# Editing a minibinder against an Aeromonas Arm DNA-binding domain-containing protein

Target sequence: MPSTDITARQAKWSGKPNGDKLADEKGLFLLVNKSGKYWKLKYRHGGKEKKLALGVYPEVSLREARAKRDEARRVIAEGIDPGTIN

Starting binder: SKKELEEKKKALILGMVATAIGENDEEDLAEGLKDVGISESKAKKLAKKITKKKNIGEKKKYAIEIFKLLDKGEFEKAKELLKKILKKYAKQ

Predicted starting complex, target first:
Amino acid sequence: MPSTDITARQAKWSGKPNGDKLADEKGLFLLVNKSGKYWKLKYRHGGKEKKLALGVYPEVSLREARAKRDEARRVIAEGIDPGTIN
Amino acid sequence: SKKELEEKKKALILGMVATAIGENDEEDLAEGLKDVGISESKAKKLAKKITKKKNIGEKKKYAIEIFKLLDKGEFEKAKELLKKILKKYAKQ
């Protein structure tokens, strides 16, 4: 079920050691844990499931996270290796 | 443009490492360190050292600060801050 700004704001950590995941669309989810709420993008590359970090809620809103997700998906679709910081 | 795409790729990788530190997640941190070019064995050792200490609130604040720098396009400052954070927690 897609997230809403209200759902993201009201989300509270249930106490699960690995955190709670509130899914949005196209691989975006909000990870809720003891330290905070973190926007993540789940995607596949080279047959392997990977995760990217898009920001920290509420400093990054749901709207901004979705925009970052779309941009990240475009970069990943170009087949660019995550690479090094060279 | 191609230059903008490469900068966004670098920013995504830095953000991933910063978030893994803030989450205090050993496995994600080891993966992020490998993505920035650190060998697998060194990345695993470093991730274990960094995540041993609590200071979770402090680590979260660093993650927020790095993302703020990345959003401003200040990639070099974000990179230097991340290096400082990694060095700080690796010595503990």

Every binding verdict here is computed from a predicted structure, and neither structures nor outcomes are measured.

## Around the binder's first helix

Candidate 1 applies Lys9Asp/Leu14Val in helix 1 and Lys68Leu in helix 4. The starting binder, our first template, has no reliable placement on the target, so these residues have no assignable contacts. Taken together, the edits appear to disfavor predicted binding. The candidate has no reliable placement either, which leaves the decline unexplained.

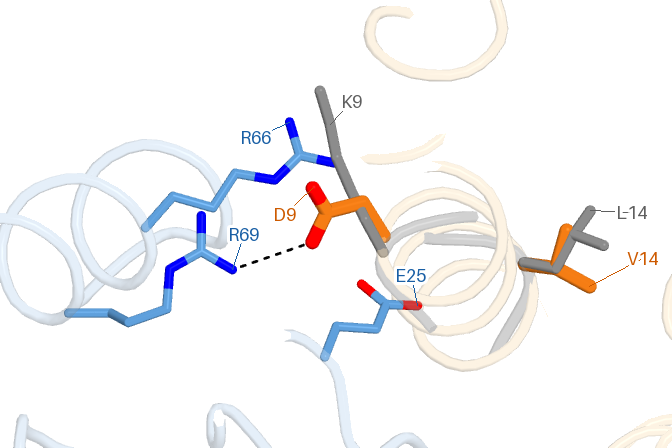
Lys9Asp/Leu14Val near target Glu25, Arg66 and Arg69, with the old binder laid onto the new pose; old side chains are gray, new ones orange and target residues blue. Only one of the repeated predictions is pictured each time, with dashes for its possible hydrogen bonds; a bond that most other predictions lack is treated as absent in the text.

Candidate 2 makes Leu12Pro in helix 1 of the same unplaced template. The takeaway is that predicted binding deteriorates. The pose remains uncertain, but proline lacks the backbone NH that a helix uses for hydrogen bonding and may distort this one.

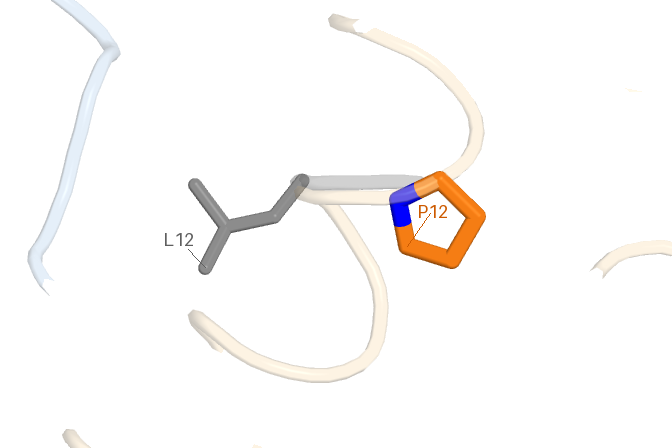
Leu12Pro, with the old binder laid onto the new pose and no target residue close enough to draw.

Candidate 3 makes Met16Asn, one turn further along, again with no known contacts to start from. For Met16Asn and the target, the prediction is favorable. A credible pose emerges, with Asn16 resting against target Leu52 and hydrogen bonding to the backbone of Ala53. A short amide suits the exposed backbone of a strand, and probably fixes the helix in a way methionine cannot. This becomes the template.

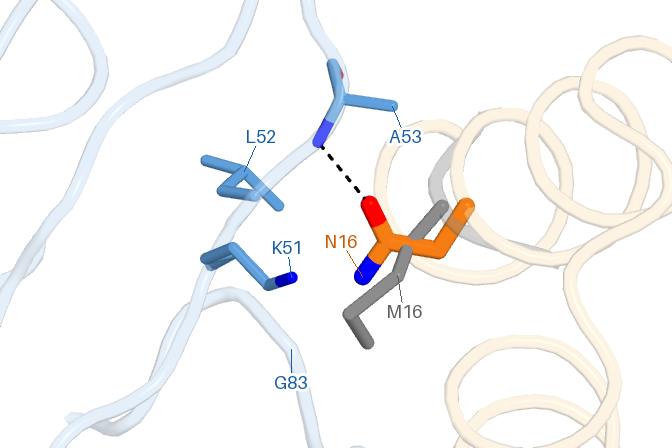
Met16Asn beside target Lys51, Leu52, Ala53 and Gly83.

Candidate 4 combines Ile13Thr/Asn16Asp/Gly22Tyr in helix 1. Ile13 lies against the target's Gly83–Ile85 loop, Asn16 contacts target Leu52 and Ala53, and the backbone of Gly22 hydrogen bonds to target Ser35 and Tyr38. Computed for this trio: much weaker binding. No dependable pose remains. Aspartate lacks asparagine's hydrogen bond donor, and tyrosine may crowd a close backbone approach, but the edits cannot be judged separately.

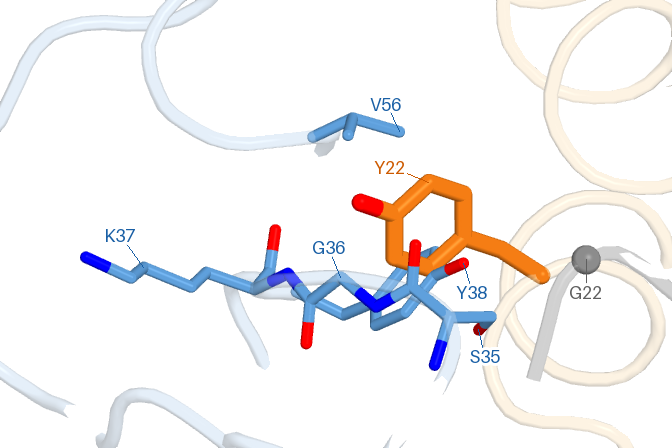
Gly22Tyr laid onto the earlier design's pose, near target Ser35, Gly36, Lys37, Tyr38 and Val56.

Candidate 5 makes Leu12Tyr, where the leucine sits against target Leu52 and Pro82. Our model suggests that this greatly enhances recognition of the target. Tyr12 keeps both partners and also reaches target Ala72, although binder Asp35 loses its packing against target Gly83. The ring likely fills this hydrophobic patch more fully than leucine, while being compatible with a helix in a way proline is not. Tyr12 joins Asn16 in the template.

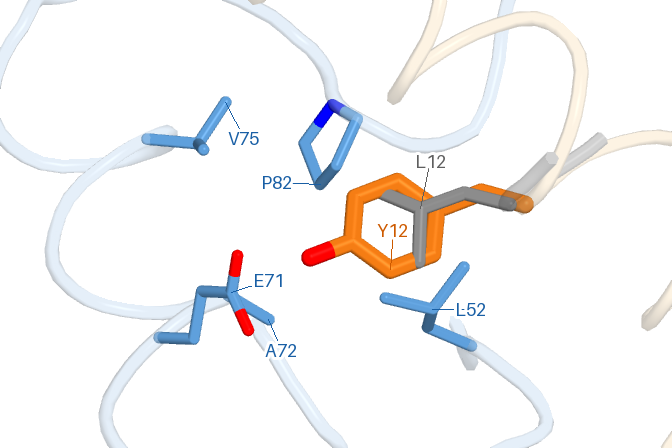
Leu12Tyr among target Leu52, Glu71, Ala72, Val75 and Pro82.

## The neighboring helices and the target's loops

Candidate 6 makes Asp35Asn in helix 2, where the aspartate only grazes target Gly83 and Ile85. With Asn35 in place, the target is predicted to be engaged about as well as by the template. The amide forms a hydrogen bond to the backbone of target Gly83, which may gain little over bonding to water. The template stays.

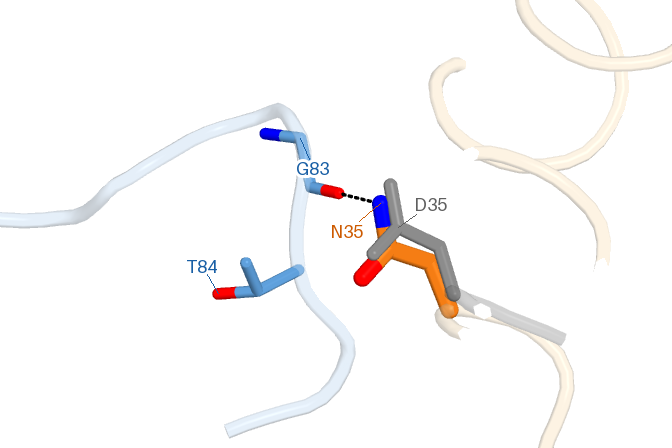
Asp35Asn next to target Gly83 and Thr84.

Candidate 7 makes Ala63Ile in helix 4, at a residue that just brushes target Val56. Taken on its own, the edit appears to strongly disfavor modelled binding. Ile63 does pack against Val56, but binder Glu23 loses its contact with target Leu31 and its backbone hydrogen bond to Asn33. The added bulk may shift the binder, buying one contact at the expense of more useful ones.

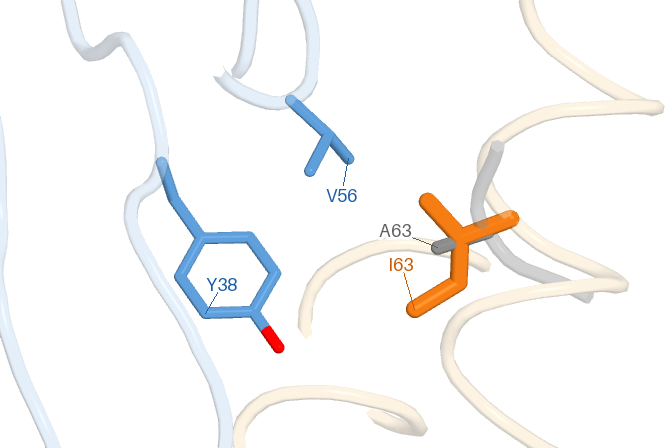
Ala63Ile beside target Tyr38 and Val56.

Candidate 8 makes Ile66Val, a helix 4 position with no consistent target contact. Here the takeaway is that predicted binding holds steady. Valine makes no lasting contact either, so the missing carbon probably goes unnoticed at the interface. Ile66 stays.

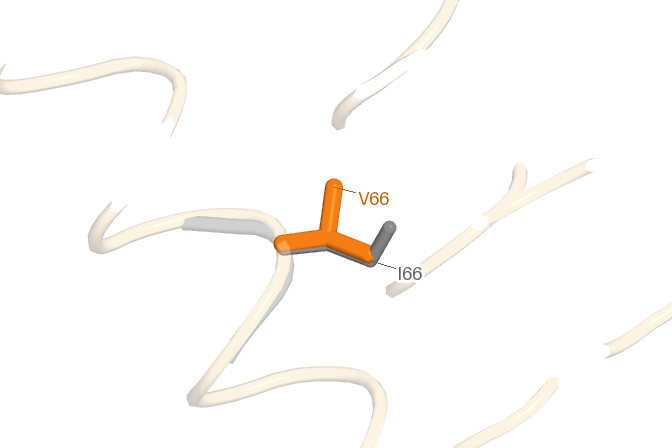
Ile66Val, with no target residue close enough to draw.

Candidate 9 makes Ile13Thr alone, where isoleucine lies against target Gly83, Thr84 and Ile85. For this edit and the target, the prediction is essentially no effect. Threonine only skims those residues, and binder Lys9 loses its hydrogen bond to the backbone of target Thr84. This loop seems to tolerate a looser fit. The template keeps Ile13.

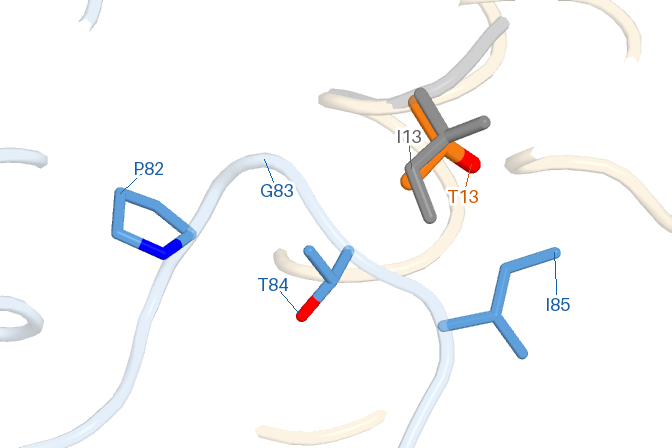
Ile13Thr against target Pro82, Gly83, Thr84 and Ile85.

Candidate 10 combines Asp28Glu in helix 2 with Ala63Lys/Ile64Tyr in helix 4. Asp28 forms salt bridges with target Lys40 and Lys51, Ala63 lightly touches target Val56, and Ile64 packs against Val56 and Glu59. Computed for the combination: far weaker binding. The binder can no longer be placed reliably. Crowding at position 63 would agree with the isoleucine result, although any of the three edits could contribute.

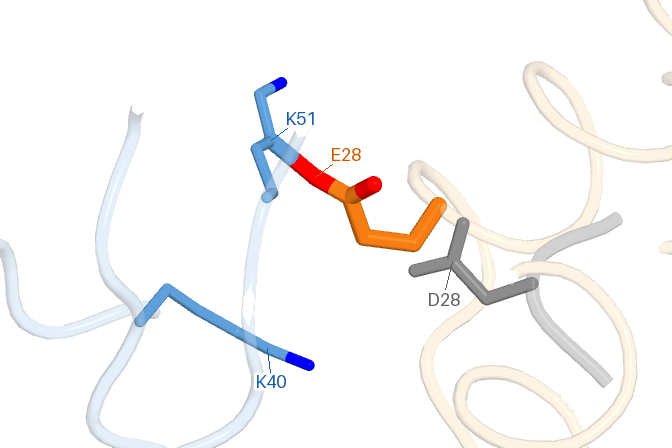
Asp28Glu with target Lys40 and Lys51.

## The target's strands and their surroundings

Candidate 11 applies Leu5Gln/Lys8Ser/Glu23Leu in helix 1. Leu5 packs against target Val75 and Ile80, and Lys8 forms a salt bridge with target Glu71. Glu23 lies against target Leu31 and Tyr38, pairs with Lys40, and hydrogen bonds through its backbone to Asn33. Our model suggests that these edits severely hinder recognition. Gln5 retains only Ile80, Ser8 has no persistent partner, and Leu23 keeps the packing and backbone bond but cannot pair with Lys40. The loss of both charge pairs and some hydrophobic contact plausibly explains the drop, in unknown shares.

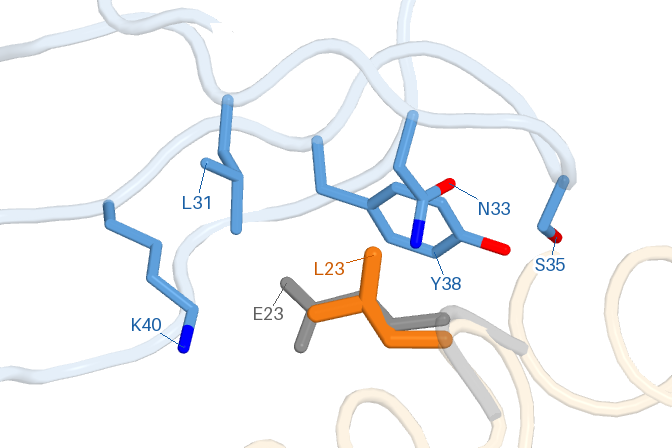
Glu23Leu among target Leu31, Asn33, Ser35, Tyr38 and Lys40.

Candidate 12 combines Thr19Gln in helix 1 with Asp28Glu/Asp35Asn in helix 2. Thr19 rests on target Tyr38 and Ala53, Asp28 pairs with target Lys40 and Lys51, and Asp35 grazes target Gly83 and Ile85. With these edits in place, the target is predicted to be engaged better than by the template, and all three carry forward.

Gln19 keeps the old packing, extends to target Gly55, and hydrogen bonds to the backbones of Trp39 and Gly55. Glu28 pairs with Lys40 only, Asn35 bonds to the Gly83 backbone, and binder Glu23 gains packing against Lys40. Glutamine's longer reach to the strand backbones is an attractive explanation, since Asp35Asn alone is neutral, but no candidate isolates it. Glu28 is evidently tolerable here, which points suspicion in candidate 10 toward the helix 4 edits.

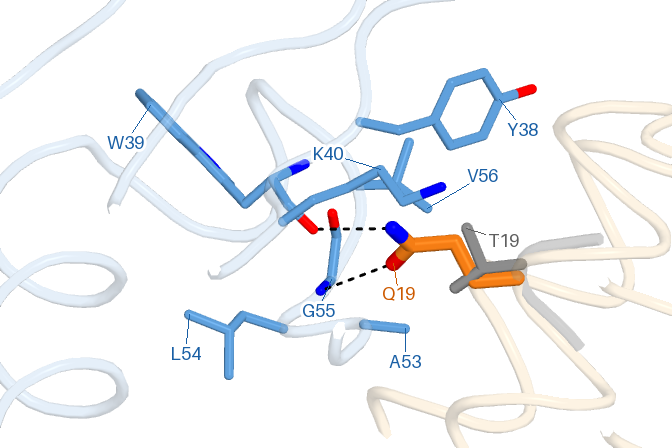
Thr19Gln among target Tyr38, Trp39, Lys40, Ala53, Leu54, Gly55 and Val56.

Candidate 13 makes Lys60Arg in helix 4, where the lysine touches target Gly36. Taken on its own, it appears to be binding-neutral in the prediction. Arg60 instead packs against target Val56, hydrogen bonds to the Tyr57 backbone and forms a salt bridge with Glu59. The richer contacts do not explain the unchanged result, and Lys60 stays.

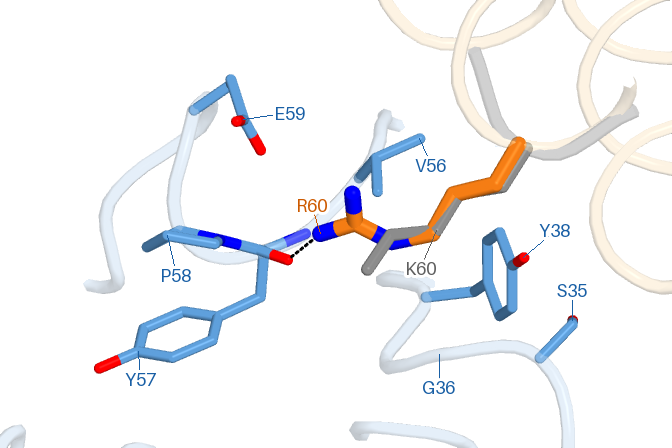
Lys60Arg near target Ser35, Gly36, Tyr38, Val56, Tyr57, Pro58 and Glu59.

## Across the binder's helices

Candidate 14 makes Leu70Ile in helix 4, a residue without a regular target partner. The takeaway is that computed binding holds steady. Isoleucine finds no partner either, and swapping isomers probably leaves the binding surface as it is. Leu70 stays.

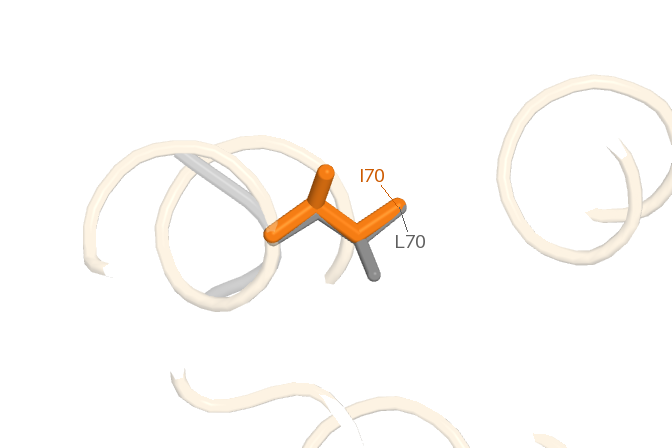
Leu70Ile, with no target residue near enough to draw.

Candidate 15 makes Val36Ile in helix 2, where valine has no sustained contact with the target. For Val36Ile and the target, no appreciable effect is predicted. The extra carbon establishes no stable contact, which likely accounts for the result. The template is unchanged.

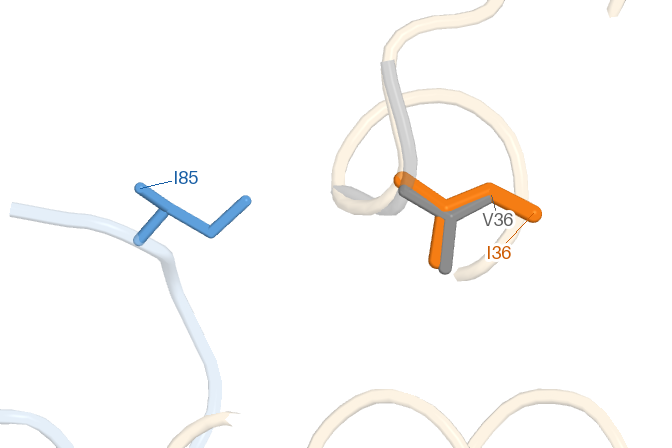
Val36Ile near target Ile85.

Candidate 16 makes Ile13Thr in the current template, where Ile13 packs against target Thr84 and Ile85. Computed for this edit: essentially unaltered binding. Thr13 lies against target Gly83, Thr84 and Ile85, and binder Lys9 again loses its bond to the Thr84 backbone. Ile13 stays, but tolerance in both backgrounds suggests that the trouble in candidate 4 lies at position 16 or 22.

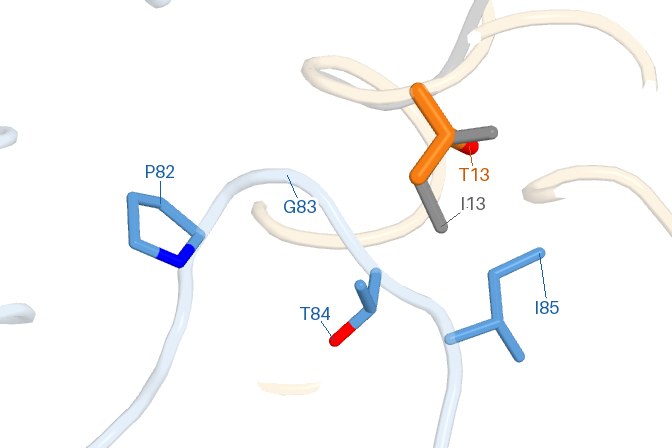
Ile13Thr beside target Pro82, Gly83, Thr84 and Ile85.

Candidate 17 combines Lys8Phe/Asn16Leu/Gly22Leu in helix 1. Lys8 pairs with target Glu71, Asn16 bonds to the target's Ala53 backbone, and the Gly22 backbone bonds to target Ser35 and Tyr38. Our model suggests that the combination greatly hinders recognition, and no trustworthy pose survives. Phe8 and Leu16 cannot make the polar side-chain interactions they replace, and Leu22 may be too bulky, but their separate effects are unresolved.

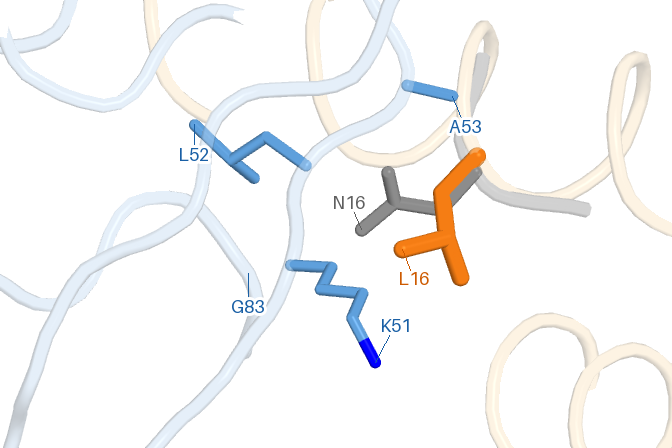
Asn16Leu with target Lys51, Leu52, Ala53 and Gly83.

Candidate 18 makes Gly22Ala alone, at the residue whose backbone bonds to target Ser35 and Tyr38. With Ala22 in place, the target is expected to be engaged about as well as by the template. Both bonds persist and the methyl group meets Tyr38. Elsewhere, binder Lys60 gains a bond to the target's Ser35 backbone, while binder Ile56 loses contact with target Lys34. There seems to be room for a methyl group, though perhaps not for leucine or tyrosine. Gly22 stays.

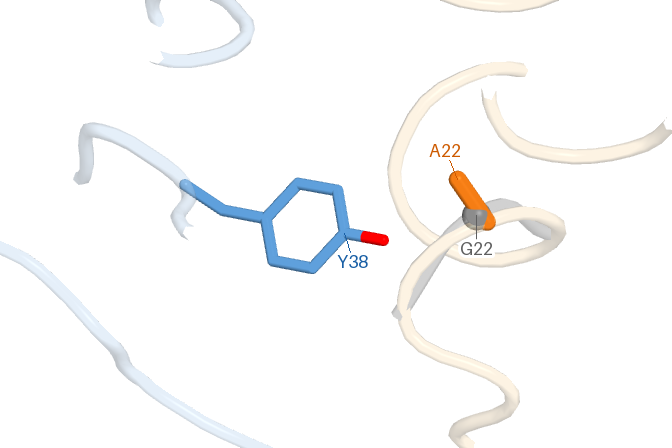
Gly22Ala against target Tyr38.

## The interface as a whole

The best design is candidate 12, carrying Leu12Tyr/Met16Asn/Thr19Gln/Asp28Glu/Asp35Asn. It has a confidently modelled interface and far better predicted binding than the starting binder.

Final binder: SKKELEEKKKAYILGNVAQAIGENDEEELAEGLKNVGISESKAKKLAKKITKKKNIGEKKKYAIEIFKLLDKGEFEKAKELLKKILKKYAKQ

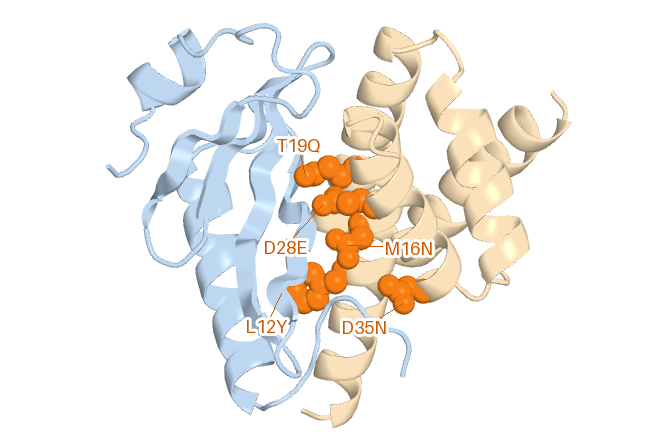
The final complex, with the target pale blue, the binder pale orange and side chains that differ from the start shown as orange spheres.

The predictions favor a binder whose first helix matches hydrophobic patches with packing and exposed backbone with amides. The clearest preferences are an aromatic tyrosine at position 12, against target Leu52, Ala72 and Pro82, and asparagine at 16, bonded to the target's Ala53 backbone. On evidence from combined edits only, they also favor Gln19 reaching the backbones of target Trp39 and Gly55, Leu5 against target Val75 and Ile80, and complementary charges: Lys8 for target Glu71 and Glu23 for target Lys40. Binder position 28 pairs with that lysine as either aspartate or glutamate.

Helix 4 supports this arrangement, with Ile64 on target Val56 and Glu59, Phe67 along target Ala53–Gly55, and Asp71 paired with target Lys68, though none of these is tested alone. Binder positions 13, 35, 36, 60, 66 and 70 accept the modest changes tried without predicted gain. The predictions argue against proline at 12 and bulk at 63, and more tentatively against anything larger than alanine at 22, losing the amide at 16, or removing the charges at 8 and 23.